A tryptophan near the C terminus marks one edge of the binding site on this target, a DUF2508 family protein from Bacillaceae. The rest of the site is a helical surface of largely nonpolar side chains, bordered by acidic and basic ones. All structures here are computed, and the effect of each mutation is inferred from the modelled interface rather than measured.

Target sequence: MKVEEVNMKMSTEDKLHVLQELREDIGEAAFRRAVAAVETKHILELMYYKGKRIERTELCNRVNLTLWGFGCEPMSYSWFRAWL

Starting binder, 94 residues: MNEEEFERLKRAFDRLDERAKRVLERLRERYEREPSPETRRKIVRLEFLRDFASAIFQQLERALENDPEAYREAKEIVKELSEQLRERVEEYEQ

The binder's second helix supplies most of the starting interface, running from target M10 and D14, past V18 and V38, to the tryptophan, W83. Its third helix meets target I26 and R33. Each candidate is made from, and compared with, the best design so far, called the parent.

Predicted affinity for the R28K candidate stays about the same. Neither arginine nor lysine at this first-helix position keeps a steady contact with the target, so the exchange has little to act on. The parent is retained.

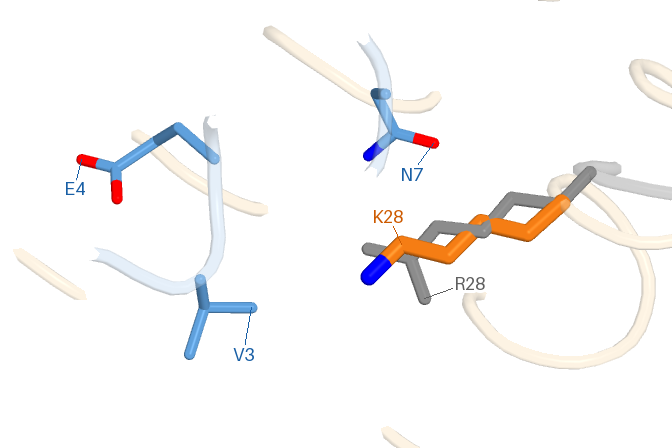
R28K near target V3, E4 and N7, with the old side chain gray, the new one orange and target residues blue. Throughout, dashed lines are the polar contacts of just the one model drawn; some don't hold up in repeat predictions, and the text doesn't count them.

With R40V and Q59S, both in the second helix, the modelled complex holds about as well as before. Valine still rests against target M10 but cannot form the arginine's salt bridge to D14, and serine keeps target W83 while losing A37. These lost contacts appear dispensable here. Neither mutation is carried forward.

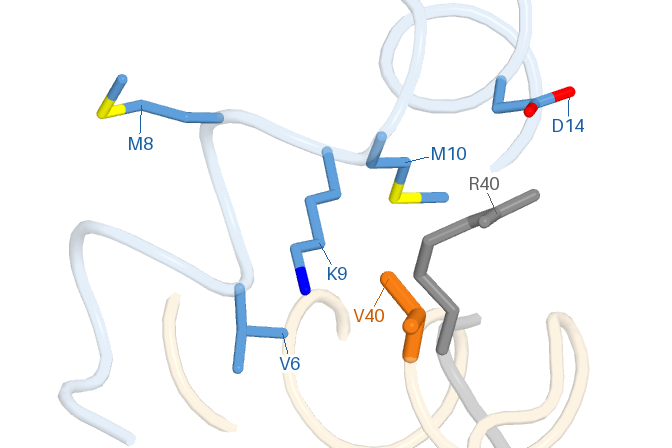
R40V with target M8, M10 and D14.

With F52N and A70T in place, predicted binding is far weaker than for the parent, and the candidate cannot be placed reliably on the target. Binder F52, midway along the second helix, lies against target F31, A34 and V38, whereas A70 in the third only grazes target A82. A small polar amide on that nonpolar patch is the likelier cause, although the mutations are not separated. Both are dropped.

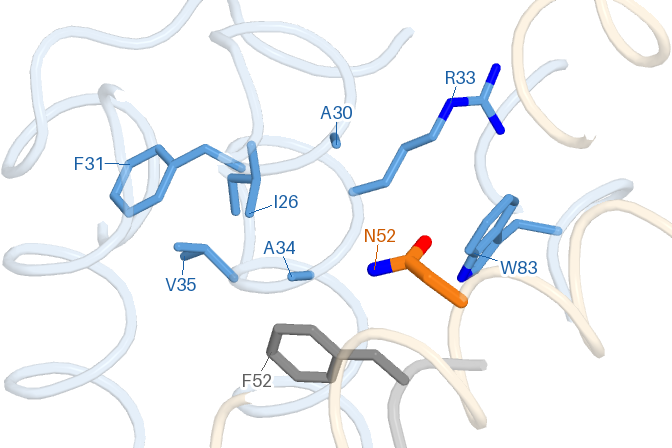
F52N with target F31, A34 and V35.

Mutation L81Y greatly diminishes predicted binding and is discarded. The third-helix leucine sits against target I26, and with tyrosine no dependable pose emerges. A larger, rigid ring bearing a hydroxyl may not fit where the aliphatic side chain does.

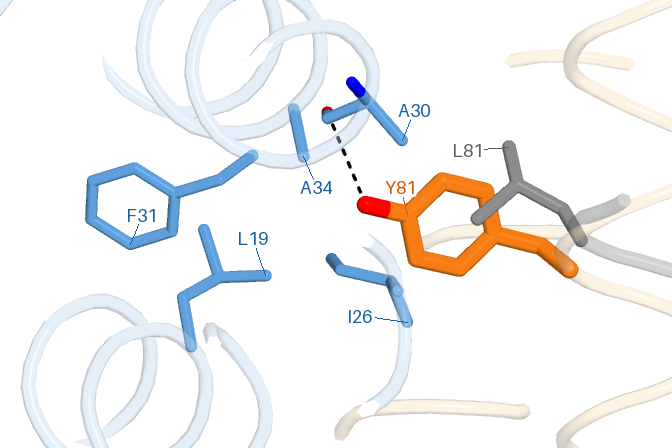
L81Y with target L19, I26 and F31.

Computed affinity for the R45K candidate is essentially unchanged. The second-helix arginine pairs with target E21 and leans on L22. Lysine does both, and also reaches target V18 and forms a salt bridge with D25. Either long, positive side chain seems to serve this acidic edge, and the parent stands.

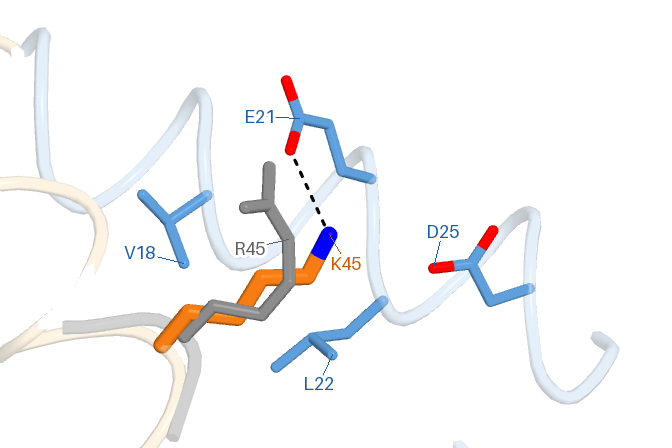
R45K with target V18, E21, L22 and D25.

Owing to D51E and S54E in the second helix, the modelled complex strengthens. Binder D51 only brushes target V38, whereas glutamate, one methylene longer, settles against it. Position 54 goes from a marginal touch on target K41 to no steady contact. Longer reach at 51 or general attraction to the target's basic residues could account for the gain, but neither mutation is tested alone. This candidate becomes the parent.

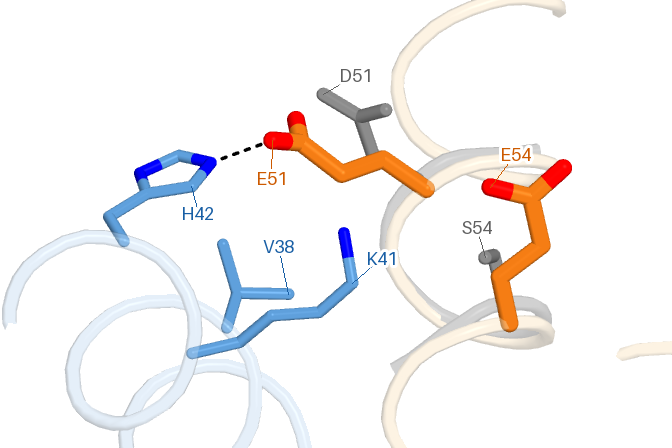
D51E and S54E with target V38, K41 and H42.

With I77D in place, binding is predicted to be stronger than for the parent. The third-helix isoleucine touches target A30 and R33. Aspartate gives up A30 but stays against R33 and forms a salt bridge with it, which suggests that this arginine is better met by a countercharge than by hydrocarbon alone. Other contacts shift too, with binder F52 gaining target I26 and binder Q58 gaining target W83. I77D is carried forward.

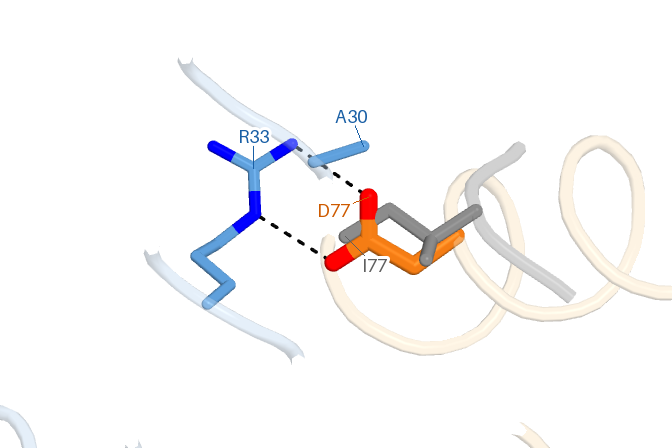
I77D with target A30 and R33.

In the candidate carrying A55H and Q59N, predicted binding is sharply diminished and no reliable pose remains. In the parent's second helix, A55 fits against target A37 and V38, and Q59 lies on target W79 and W83. Histidine may be too bulky for the alanine's space, and asparagine may meet the tryptophans less well. Their shares of the loss are unknown, and neither is kept.

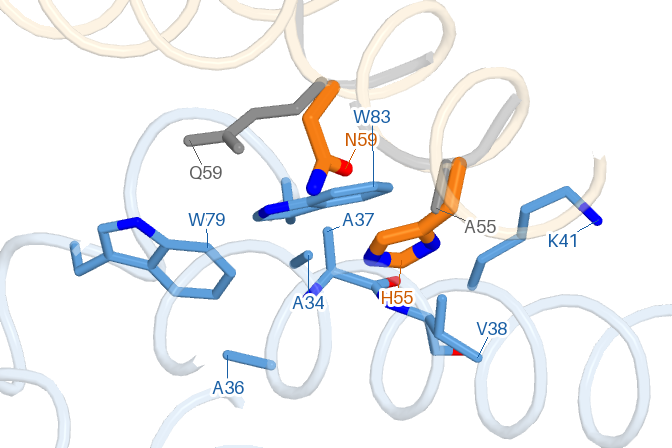
A55H and Q59N laid onto the parent's pose, with target A37, V38, W79 and W83.

Predicted affinity for the candidate with F52E and E80N falls steeply, again without a trustworthy pose. In the parent, F52 contacts target L19, I26, F31, A34 and V38, while E80 in the third helix touches target I26. Burying a carboxylate in place of the ring is probably costly. This agrees with the F52N result, though each comes with a second mutation. The parent is retained.

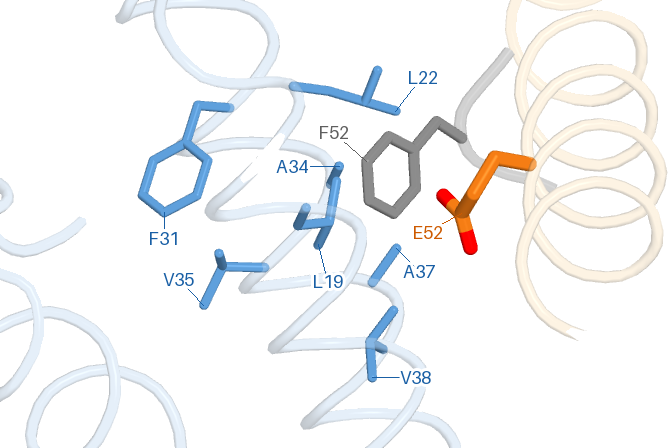
F52E with target L19, F31, A34 and V38.

Owing to Y31G and E51N, the computed complex weakens. Glycine removes the first-helix tyrosine's contact with target M8, while asparagine at 51 still touches target V38. Binder I43 also loses target M8, and binder F52 loses target I26. The cost could come from the missing ring, glycine's tendency to loosen a helix, or the lost charge at 51. Both mutations are dropped.

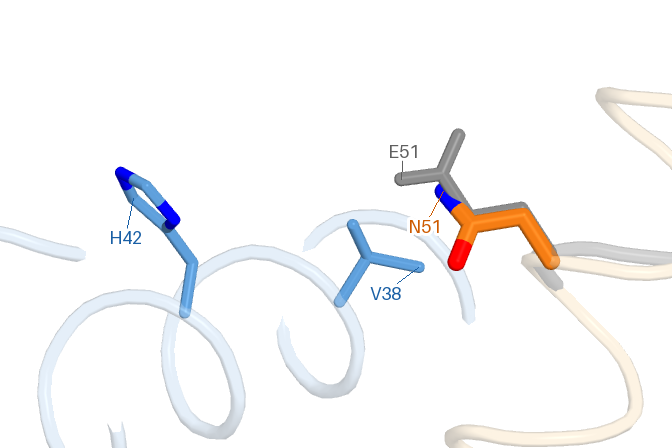
E51N with target V38 and H42.

With R28Q and V44Y in place, expected binding is about the same as for the parent. Glutamine at 28 makes only a glancing contact with target M8. In the second helix, V44 touches target M10 and V18, whereas tyrosine keeps M10, trades V18 for K15 and hydrogen bonds to the M8 backbone. Position 44 appears to have room for a ring without clear benefit, and the parent stands.

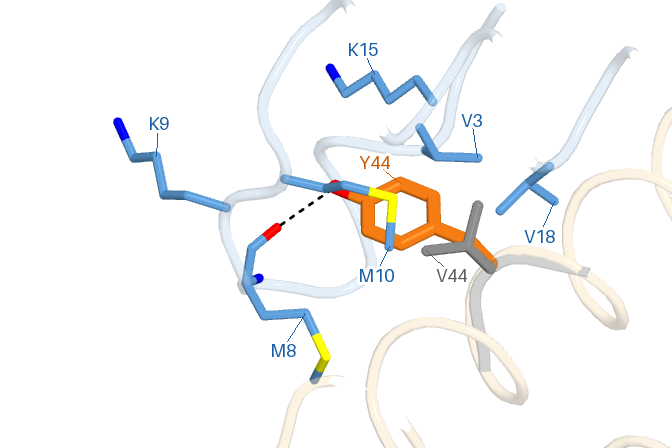
V44Y with target M8, M10, K15 and V18.

Mutations R28I and I43L preserve predicted binding. Unlike arginine, isoleucine at 28 lies against target M1, K2 and V3, and position 43 in the second helix switches from target M8 to V6. The new contacts bring no evident advantage, perhaps because the target's N-terminal segment is loosely held. Neither mutation is adopted.

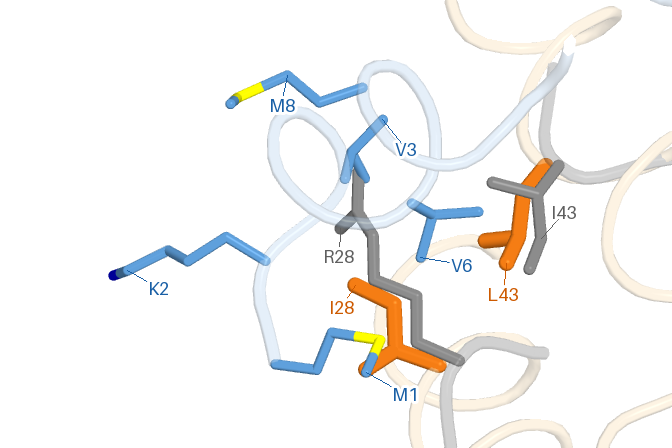
R28I and I43L with target M1, K2, V3, V6 and M8.

Predicted affinity for the candidate with F48V and R62N, both in the second helix, goes up. Binder F48 covers target V18, L19 and L22, whereas the smaller valine touches K15 and V18. Position 62 gives up its packing and backbone hydrogen bond with target W83 for a contact with A82. Meanwhile binder R40 and R41 both gain salt bridges to target D14, and binder Y31 and I43 release target M8. The smaller side chains may let the helix seat more favorably, but the gain belongs to the pair. This candidate becomes the parent.

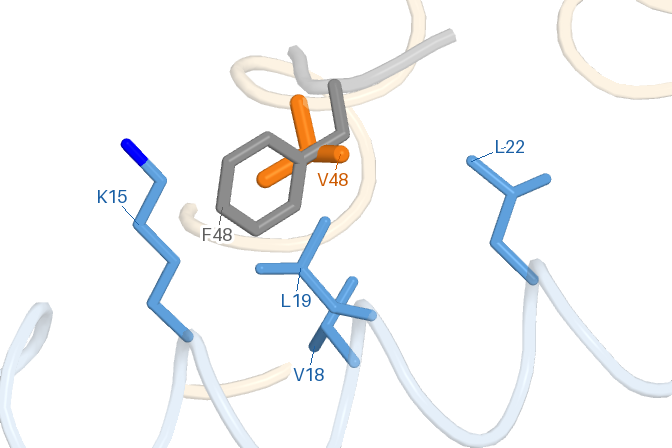
F48V with target K15, V18, L19 and L22.

Owing to Q59E, the modelled complex weakens greatly. Glutamate keeps the glutamine's contacts with target W79 and W83, and even adds a hydrogen bond to W79 and a salt bridge to R33, although binder R41 loses its bridge to target D14. The contacts do not explain so large a loss. One possibility is that a charge is costly to shield from water beside the tryptophans. Glutamine is retained.

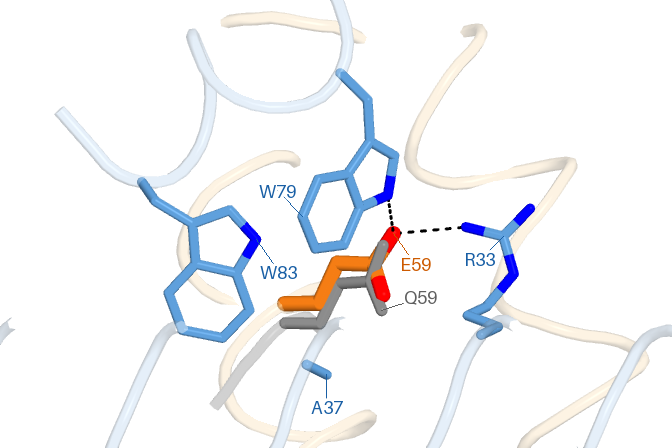
Q59E with target R33, W79 and W83.

With R28K placed in the current parent, predicted binding is about the same. Arginine has no steady partner and lysine only skims target N7, consistent with a peripheral position. The mutation is not kept.

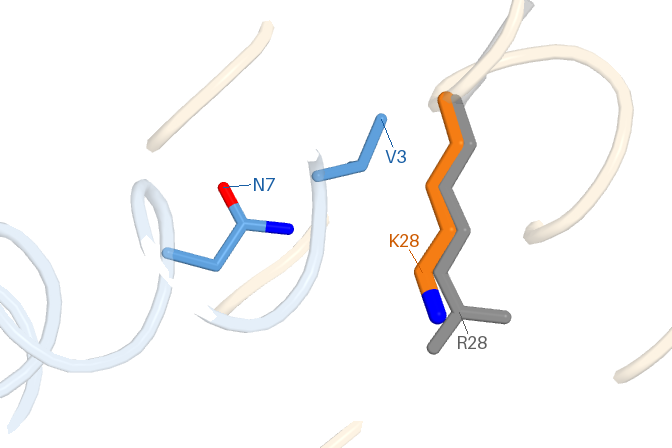
R28K with target V3 and N7.

Mutations R45Y and Q58R, both in the second helix, severely diminish predicted binding. Tyrosine stays on target V18 and adds L22, but replaces the salt bridge to E21 with a hydrogen bond. Arginine at 58 touches target W83, as glutamine does. The pose shifts, separating binder R41 from target D14 and H17, and binder V48 from target V18. Loss of charge at 45 would fit the tolerance of lysine there, but the new charge at 58 may also contribute. Both are discarded.

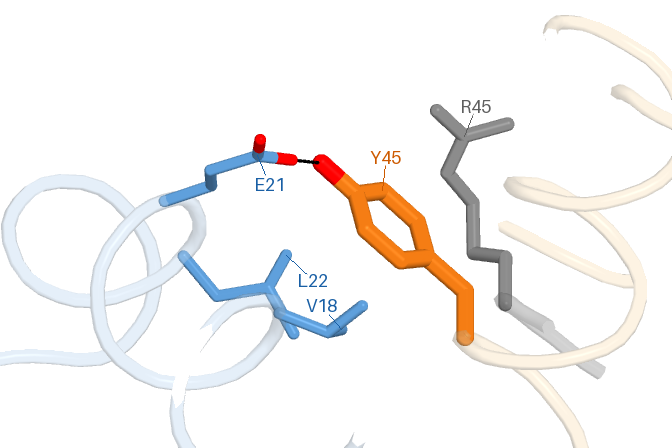
R45Y with target V18, E21 and L22.

The best design overall carries F48V, D51E, S54E, R62N and I77D. Its predicted binding is far stronger than that of the starting design, and its interface is modelled with confidence.

Final sequence: MNEEEFERLKRAFDRLDERAKRVLERLRERYEREPSPETRRKIVRLEVLREFAEAIFQQLENALENDPEAYREAKEDVKELSEQLRERVEEYEQ

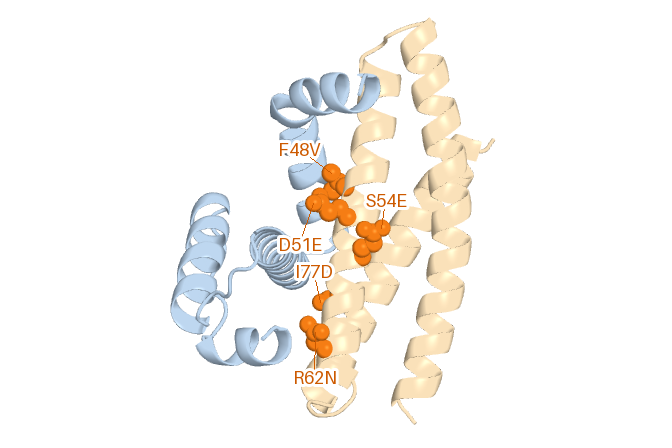
The final complex, with the target pale blue, the binder pale orange and the side chains that differ from the start shown as orange spheres.

Against this target, the predictions favor a helix with a nonpolar center and complementary charges around it. Binder F52 occupies the center, against target L19, L22, F31, A34, V35 and V38, supported by a small A55 and aliphatic side chains at 48, 56 and 81. Positive residues at binder 41 and 45 suit target D14 and E21, with R40 an apparently less essential partner for D14. Carboxylates at binder 73 and 77 suit target R33, and the gain at 77 is the only one traced to a single mutation. Binder E51, favored together with E54, reaches target V38 and K15. Valine at 48 is favored together with asparagine at 62, and neutral glutamine at 59 suits the target's tryptophans.

The predictions argue directly against glutamate at binder 59 and tyrosine at 81. On the weaker evidence of paired mutations, they also disfavor polar replacements for F52, bulk at 55, and tyrosine at 45 combined with arginine at 58. Extra contacts with the target's N terminus bring no predicted benefit.